# Reading a nanobody interface on a DUF3088 protein

The surface covered by this nanobody combines two helical stretches, a loop and neighboring strand residues of a DUF3088 domain-containing protein from Pseudomonadota. All structures and binding effects here are computed rather than measured, so they may be mistaken.

Target sequence: MLFLLPPGFVDQGRREFCPECAEIWGFLHYFPAIKESLDIRYEALAHPRAGLVSLLGEGKWNCPTLVLSEGAPADEAAIKTANGRRYLGSARDIARYFASLYGTPFPRGS

Starting nanobody (VHH) sequence: EVQLVESGGGLVQAGGSLRLSCVASGISLRYRLLAWYRQPPGNERDWVATIFLTHPRYADSVKGRFTVSRDNAKNTLYLQMNSLEPEDTATYYCWDDKKDIWGQGTLVTVSS

The two are predicted to dock like this:
Amino acid sequence: MLFLLPPGFVDQGRREFCPECAEIWGFLHYFPAIKESLDIRYEALAHPRAGLVSLLGEGKWNCPTLVLSEGAPADEAAIKTANGRRYLGSARDIARYFASLYGTPFPRGS
Amino acid sequence: EVQLVESGGGLVQAGGSLRLSCVASGISLRYRLLAWYRQPPGNERDWVATIFLTHPRYADSVKGRFTVSRDNAKNTLYLQMNSLEPEDTATYYCWDDKKDIWGQGTLVTVSS
Repeated sequence: MLFLLPPGFVDQGRREFCPECAEIWGFLHYFPAIKESLDIRYEALAHPRAGLVSLLGEGKWNCPTLVLSEGAPADEAAIKTANGRRYLGSARDIARYFASLYGTPFPRGS
Repeated sequence: EVQLVESGGGLVQAGGSLRLSCVASGISLRYRLLAWYRQPPGNERDWVATIFLTHPRYADSVKGRFTVSRDNAKNTLYLQMNSLEPEDTATYYCWDDKKDIWGQGTLVTVSS
């Protein structure tokens, strides 16, 4: 399950976007078959982020975050665990995992 | 409704081969991350293999012996099992990542 911020939001009166979430959307634009394979959810800017808290427990969770299902391969070094759930909490780590899992190119510099 | 139905399990002698099938209904398998799991008697469910499009991954215990594949026209996931060992005895399940759904399983028994 892939958690993102919406593609635009207001923070203290300014319209902003999440640069890491935009990086993931750029990846999904390059590889639309992966987009079709994912359950994509949006979180609010503010904490707590209820979807992520319900899976990972209490905390200030980043977006983008990929929460792995039970069936996901366990052999990626960047995978973290919270509340018995495996996750990846950055755009770079998510893109590396997608390269391993889906056979897409690795992000440059990884 | 969405269903996954495994078939092709049975009794086979050690060193033998078996092919499992998982037929999906209510979803297309084309753009799905799919997996095979197995649950040995009295044990927890273990990951066996995943596939996305034509990119497979395997657990070390089955690598070189098992092959996962898919046929989009038949909406079917396959597991070809070769060089079977008694330790491969389990109920085998197919799984769809996006819906987080399981089939009912098919029993494979490998006799020595």

Numbering runs sequentially along each chain, without an antibody scheme. One helical patch of the target includes Ala33, Ile34, Glu36 and Ser37, another spans Ser100 to Tyr102, and the loop runs from Ser69 to Pro73. Each variant is built from and compared with the working design, meaning the best one so far.

## 1. F52V

Is F52V predicted to strengthen the binder's hold on the target? No, predicted binding gets far weaker, and Phe52 stays.

This CDR2 ring lies against target Ala33, Ile34, Ser37 and Tyr102, bridging both helical patches. With valine, the binder cannot be placed reliably. A short, branched side chain probably cannot span the same gap, although it is also hydrophobic.

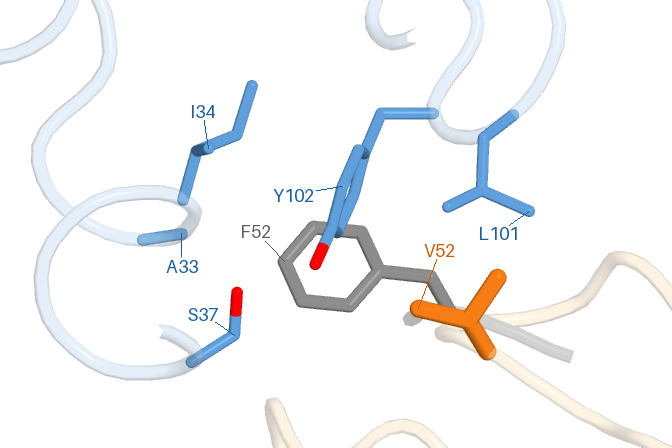
F52V is shown with the old side chain in gray, the new one in orange, and target Ala33, Ile34, Ser37, Leu101 and Tyr102 in blue. Throughout, dashed lines are the polar contacts of just the one model drawn; the text counts only contacts that most of the models share.

## 2. W95E

Should W95E be a priority when choosing binders to make? No, it belongs low on the list, since predicted binding falls sharply.

Binder Trp95, in CDR3, rests on Ser69 and Gly71 of the target loop. The glutamate variant yields no trustworthy complex. Glycine leaves its backbone open to a flat ring, and a flexible, charged side chain is probably a poor cover for it.

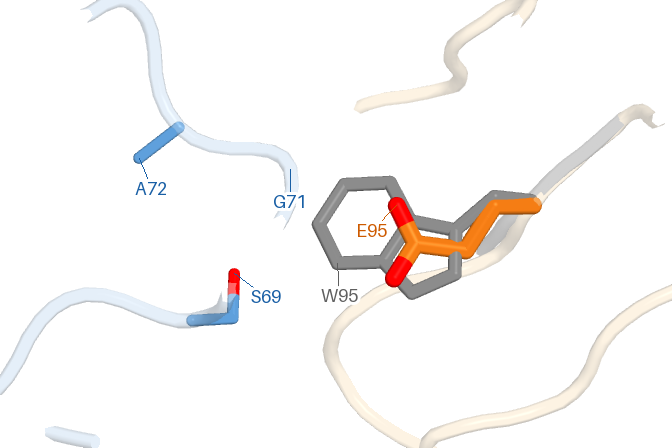
W95E is overlaid on the earlier design's pose, beside target Ser69, Gly71 and Ala72.

## 3. D97R

How does the D97R variant compare with the working design in predicted affinity? It falls far short and is set aside.

Asp97 in the binder's CDR3 hydrogen-bonds to target Ser69. With arginine, the binding arrangement becomes uncertain. The substitution reverses the charge and adds considerable length, either of which could upset a close polar contact.

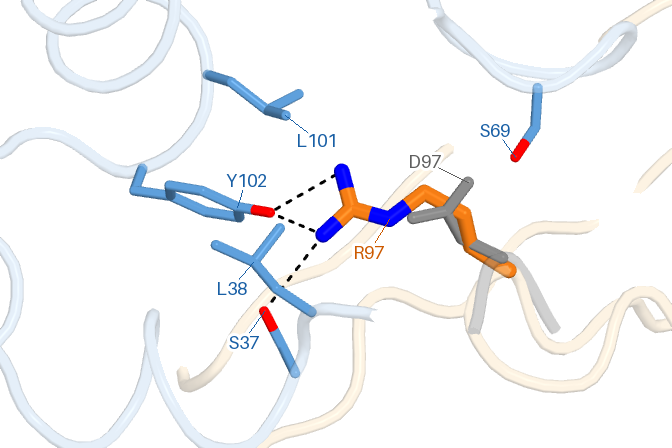
D97R appears with target Ser37, Leu38, Ser69, Leu101 and Tyr102.

## 4. T50K

Would T50K be expected to compromise the binder's hold? Yes, the modelled hold suffers badly, so the working design is unchanged.

Binder Thr50, in CDR2, sits against target Pro73, whereas the lysine variant has no dependable docked position. The proline ring is nonpolar, and burying a charge beside it is probably costly.

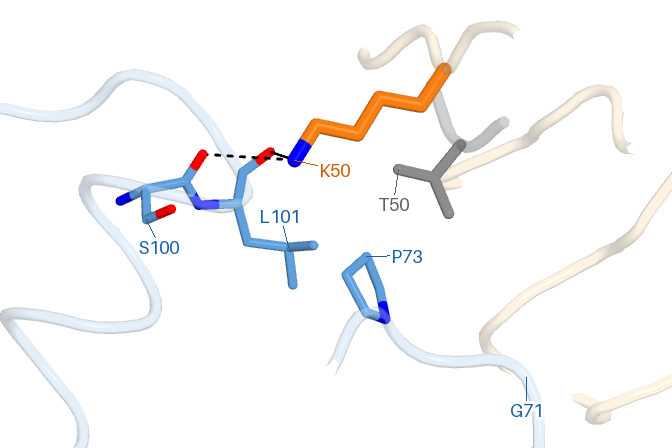
T50K is drawn among target Gly71, Pro73, Ser100 and Leu101.

## 5. W95F

Would the W95F variant be preferred over the working design for engaging the target? Yes, it is predicted to bind better, and it becomes the working design.

Phenylalanine covers target Ser69 and Gly71 just as tryptophan does. The new contacts arise elsewhere, as the binder's framework residue Trp102 now touches and hydrogen-bonds to target Glu70. The smaller ring may preserve a flat face while letting the target loop settle closer to the framework.

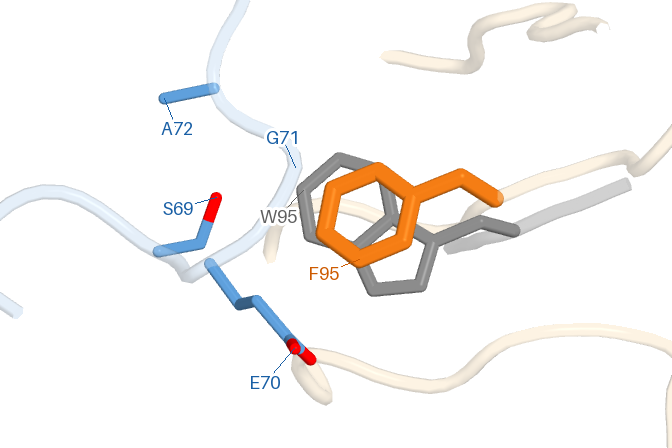
W95F is shown beside target Ser69, Glu70, Gly71 and Ala72.

## 6. L33P

Does L33P strengthen the binder's modelled grip? No, predicted binding becomes much weaker, and leucine is retained.

Binder Leu33, in CDR1, makes hydrophobic contact with target Leu101 and Tyr102. No convincing complex emerges with proline, which has less reach and no backbone NH. It may both give up that contact and distort the binder locally.

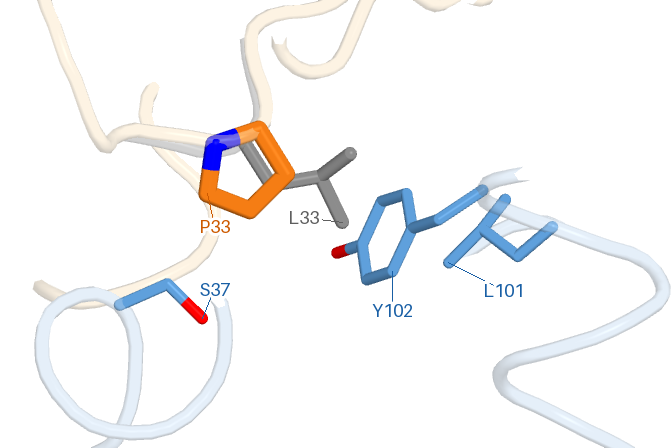
L33P appears with target Ser37, Leu101 and Tyr102.

## 7. F95A

Does F95A deserve priority among binders to make? No, it can be passed over, because computed binding drops steeply.

Alanine removes the ring that binder Phe95 lays over target Ser69 and Gly71, and the binder's placement becomes unreliable. Together with the tryptophan and glutamate results, this suggests that the loop needs an aromatic face, and that shrinking the side chain helps only while that face remains.

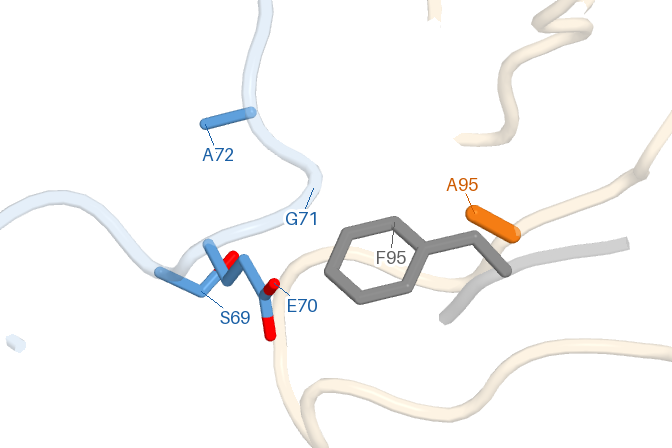
F95A is drawn next to target Ser69, Glu70, Gly71 and Ala72.

## 8. D97P

Where does the D97P variant stand against the working design in affinity? It is predicted to trail far behind and is dropped.

Proline has no side-chain group to replace the hydrogen bond from binder Asp97 to target Ser69, and the variant gives no credible bound structure. Its rigid ring may also bend CDR3 out of shape.

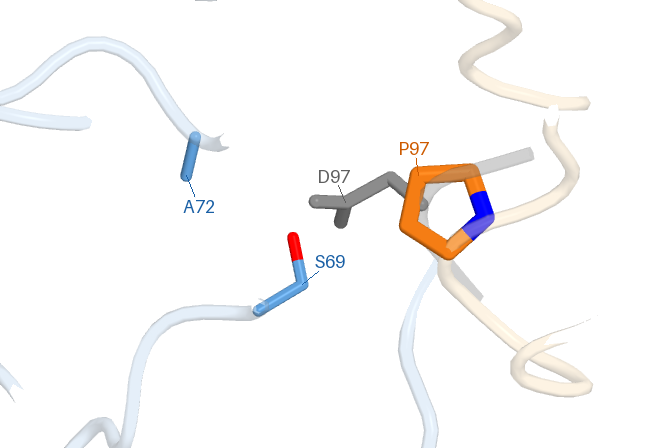
D97P is shown near target Ser69 and Ala72.

## 9. D97S

Is D97S likely to loosen the binder's hold? Yes, the predicted loss is large, and the substitution is not kept.

Serine can form hydrogen bonds, yet exchanging it for the aspartate that bonds to target Ser69 leaves the complex poorly defined. Polarity alone seems insufficient, perhaps because serine is too short to reach the same partner.

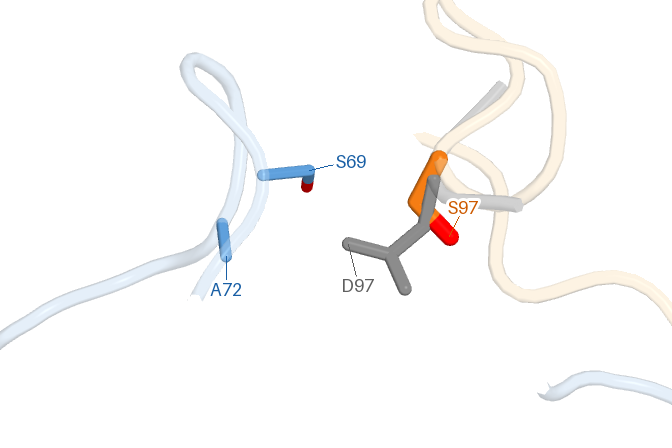
D97S appears beside target Ser69 and Ala72.

## 10. L33G

Would the L33G variant be chosen over the working design? No, the working design is expected to bind far better.

Glycine removes the side chain with which binder Leu33 meets target Leu101 and Tyr102, and no reliable binding mode remains. Since flexible glycine and rigid proline both fare badly, lost hydrophobic contact is a plausible shared cause.

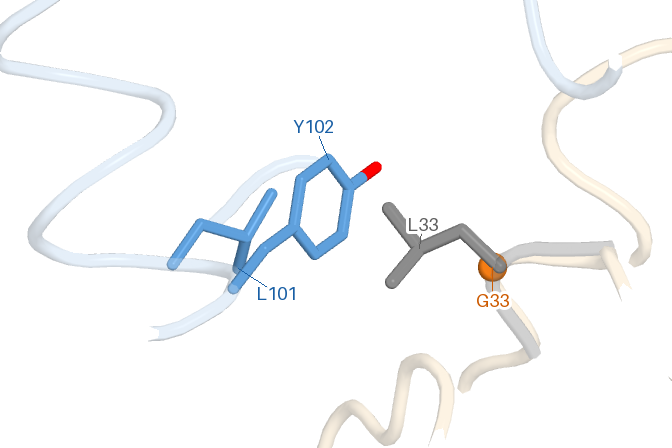
L33G is drawn with target Leu101 and Tyr102.

## 11. T50Y

Is T50Y expected to strengthen the binder's attachment? Yes, it strengthens predicted binding and joins W95F in the working design.

Before this substitution, binder Thr50 only grazes target Pro73 and Leu101. Tyrosine presses against both and hydrogen-bonds to the Leu101 backbone, while binder Leu53 gains contact with target Ala33. Tyrosine seems to suit the site because its ring covers nonpolar surface and its hydroxyl can reach a backbone partner, all without lysine's charge.

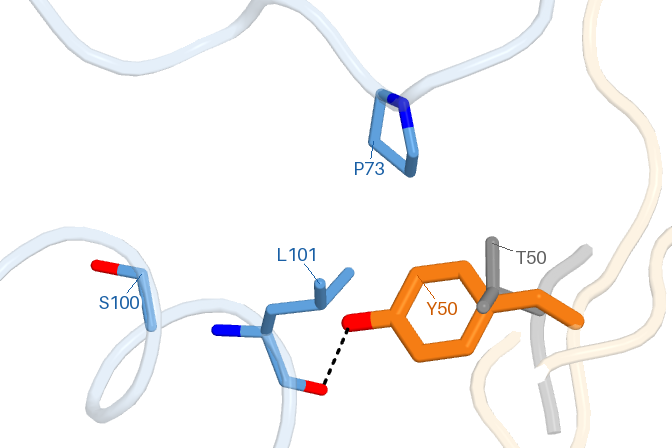
T50Y is shown among target Pro73, Ser100 and Leu101.

## 12. D97Q

Should D97Q move up the list of binders to make? No, it moves down, as predicted binding falls.

Binder Gln97 hydrogen-bonds to target Tyr102 in place of aspartate's partner, Ser69. Binder Asp100 also loses its contact with target Glu70 and its salt bridge to target Arg85, and binder Trp102 loses its hydrogen bond to Glu70. In finding a different partner, the longer side chain may draw CDR3 away from the target loop.

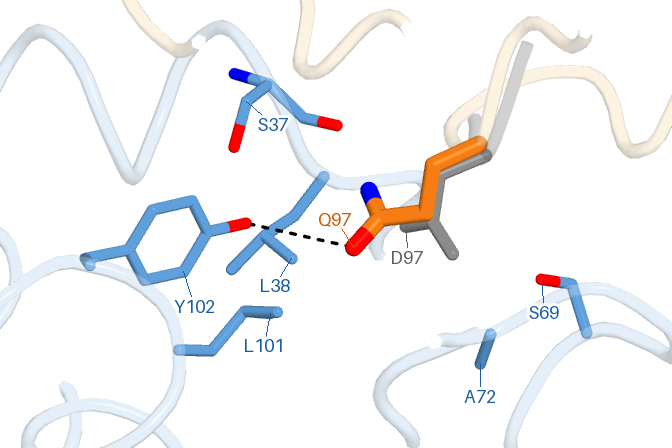
D97Q appears with target Ser37, Leu38, Ser69, Ala72, Leu101 and Tyr102.

## 13. Y50S

How does the Y50S variant measure up to the working design in computed affinity? It falls short, so Tyr50 stays.

Serine only brushes target Pro73 and gives up tyrosine's contact and backbone hydrogen bond with target Leu101. Binder Trp47 and Arg57 pick up contacts with Pro73 and Leu101, respectively, but apparently cannot compensate. Farther away, binder Lys98 leaves target Asp39, binder Asp100 loses its salt bridge to target Arg85, and binder Trp102 loses its hydrogen bond to target Glu70. The tyrosine may therefore help seat the whole interface.

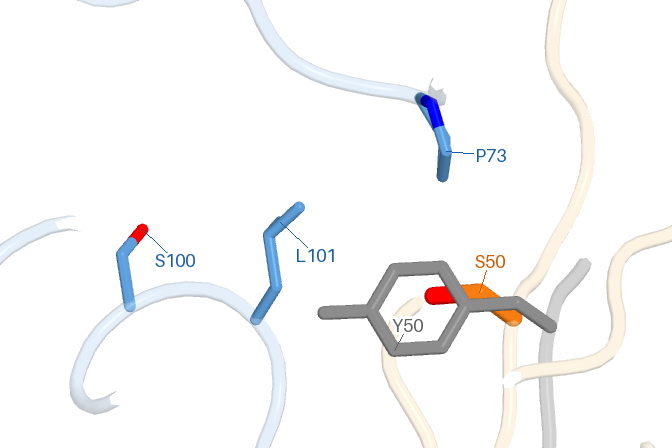
Y50S is drawn beside target Pro73, Ser100 and Leu101.

## 14. F52E

Would F52E be likely to undermine the binder's grip? Yes, it is predicted to do so severely and is discarded.

Binder Phe52 nestles among target Ala33, Ile34, Ser37 and Tyr102, a largely nonpolar group with no positive charge to balance glutamate. As with valine, the variant cannot be docked with confidence, suggesting that this site needs both bulk and hydrophobicity.

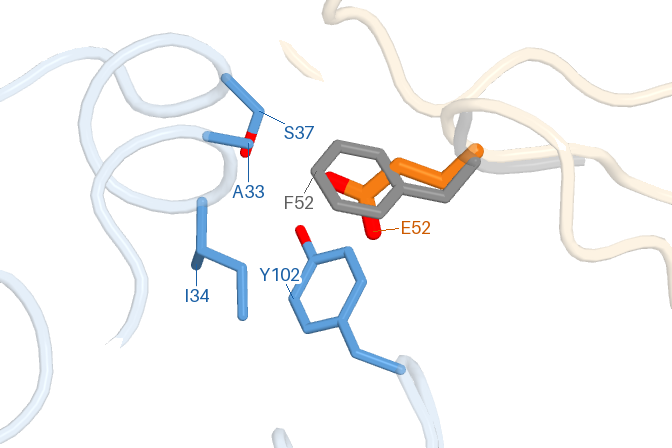
F52E is overlaid on the earlier design's pose, with target Ala33, Ile34, Ser37 and Tyr102.

## 15. L33Y

Is the L33Y variant preferable to the working design for engaging the target? No, the working design has far better predicted binding.

Binder Leu33 touches target Leu101, while tyrosine leaves the bound arrangement unresolved. Its long, hydroxyl-tipped ring may crowd the site. Alongside proline and glycine, it points to a space that suits a medium-sized aliphatic side chain.

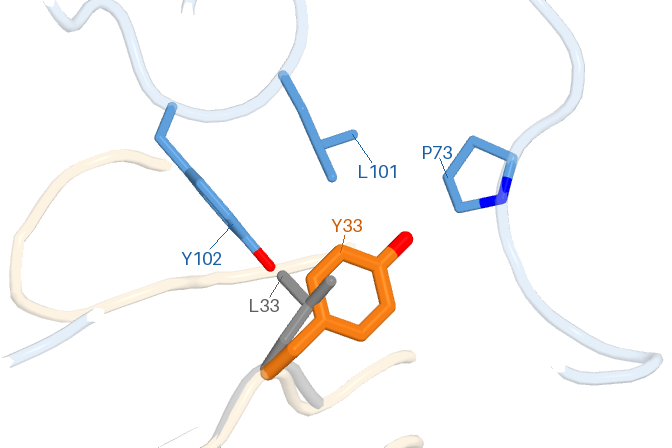
L33Y is shown near target Pro73, Leu101 and Tyr102.

## 16. D100N

Does D100N tighten the binder's computed hold? No, predicted binding gets weaker, and the aspartate is kept.

Binder Asp100, in CDR3, touches target Ser69 and Glu70 and hydrogen-bonds to the Glu70 backbone. Asparagine preserves these contacts and removes a negative charge close to Glu70, but it forfeits the salt bridge to target Arg85. That attraction apparently outweighs the nearby repulsion.

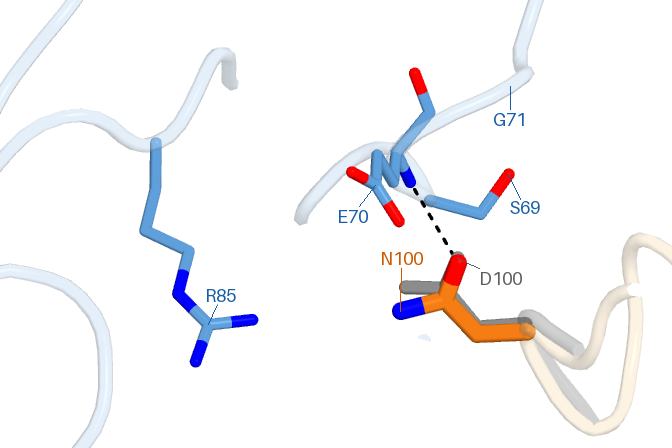
D100N appears with target Ser69, Glu70, Gly71 and Arg85.

## 17. D97N

Is D97N worth prioritizing when choosing what to make? Yes, predicted binding rises, and the substitution is carried into the working design.

Binder Asn97 keeps aspartate's hydrogen bond to target Ser69, so the contacts alone do not explain the gain. Asparagine has nearly the same shape and reach, unlike the other replacements tried here, and its neutral amide may cost less to remove from water.

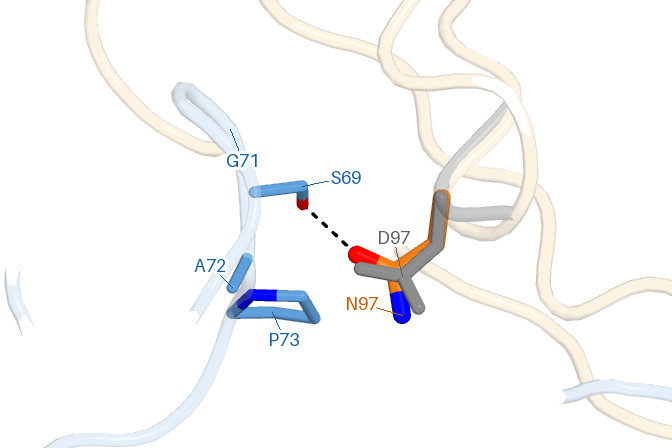
D97N is drawn alongside target Ser69, Gly71, Ala72 and Pro73.

## 18. Y50T

How does the Y50T variant rank against the working design in predicted affinity? It ranks far below, and tyrosine remains.

Threonine still touches target Pro73 but loses tyrosine's contact and backbone hydrogen bond with target Leu101. Binder Leu53 parts from target Ala33, and binder Asp100 loses its packing against target Glu70 and its salt bridge to Arg85. New contacts from binder His55 to target Tyr102 and Gly103 do not appear to make up for this. As with serine, a small residue here seems to let the binder shift.

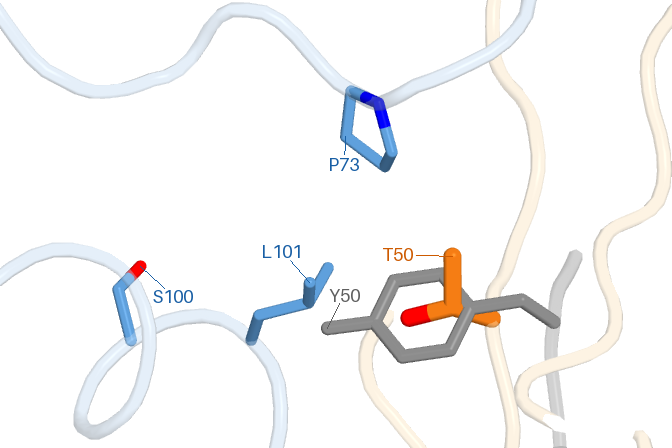
Y50T is shown with target Pro73, Ser100 and Leu101.

## What this target wants from a binder

The best design overall is variant 17, which carries T50Y/W95F/D97N. Its predicted binding is far better than that of the starting nanobody, although confidence in the modelled interface is only moderate.

Final sequence: EVQLVESGGGLVQAGGSLRLSCVASGISLRYRLLAWYRQPPGNERDWVAYIFLTHPRYADSVKGRFTVSRDNAKNTLYLQMNSLEPEDTATYYCFDNKKDIWGQGTLVTVSS

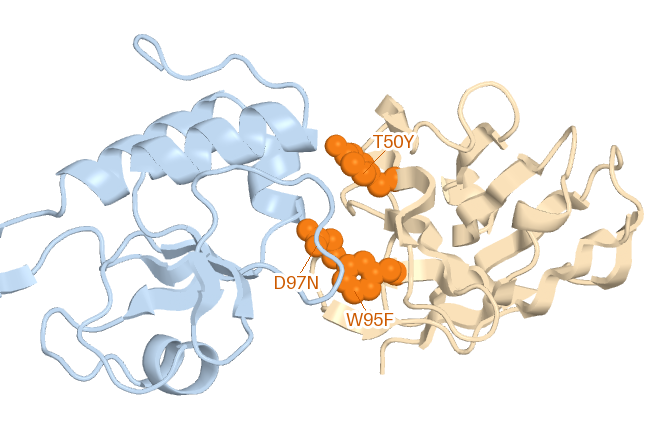
The whole final complex is shown with the target in pale blue, the binder in pale orange and the T50Y/W95F/D97N side chains as orange spheres.

Against the target's helical patches, the predictions favor closely fitted hydrophobic side chains. Binder Phe52 bridges both patches, Leu33 supplies a medium-sized aliphatic contact, and Tyr50 covers target Pro73 and Leu101 while hydrogen-bonding to the backbone.

Along the target loop, they favor a compact aromatic ring at binder position 95, a short neutral amide at 97 to reach target Ser69, and a negative charge at 100 to pair with target Arg85. The same aspartate-to-asparagine exchange improves predicted binding at 97 and weakens it at 100, so each charge is best judged by its partners. Binder Tyr31, Tyr37, Trp47, Leu53, Lys98 and Trp102 also contact the target, but their preferences are untested.

The predictions argue against small side chains at binder positions 33, 50, 52 and 95, and against proline at 33 or 97. They also disfavor lysine at 50, glutamate at 52 or 95, a bulky tyrosine at 33, and side chains longer or shorter than asparagine at 97.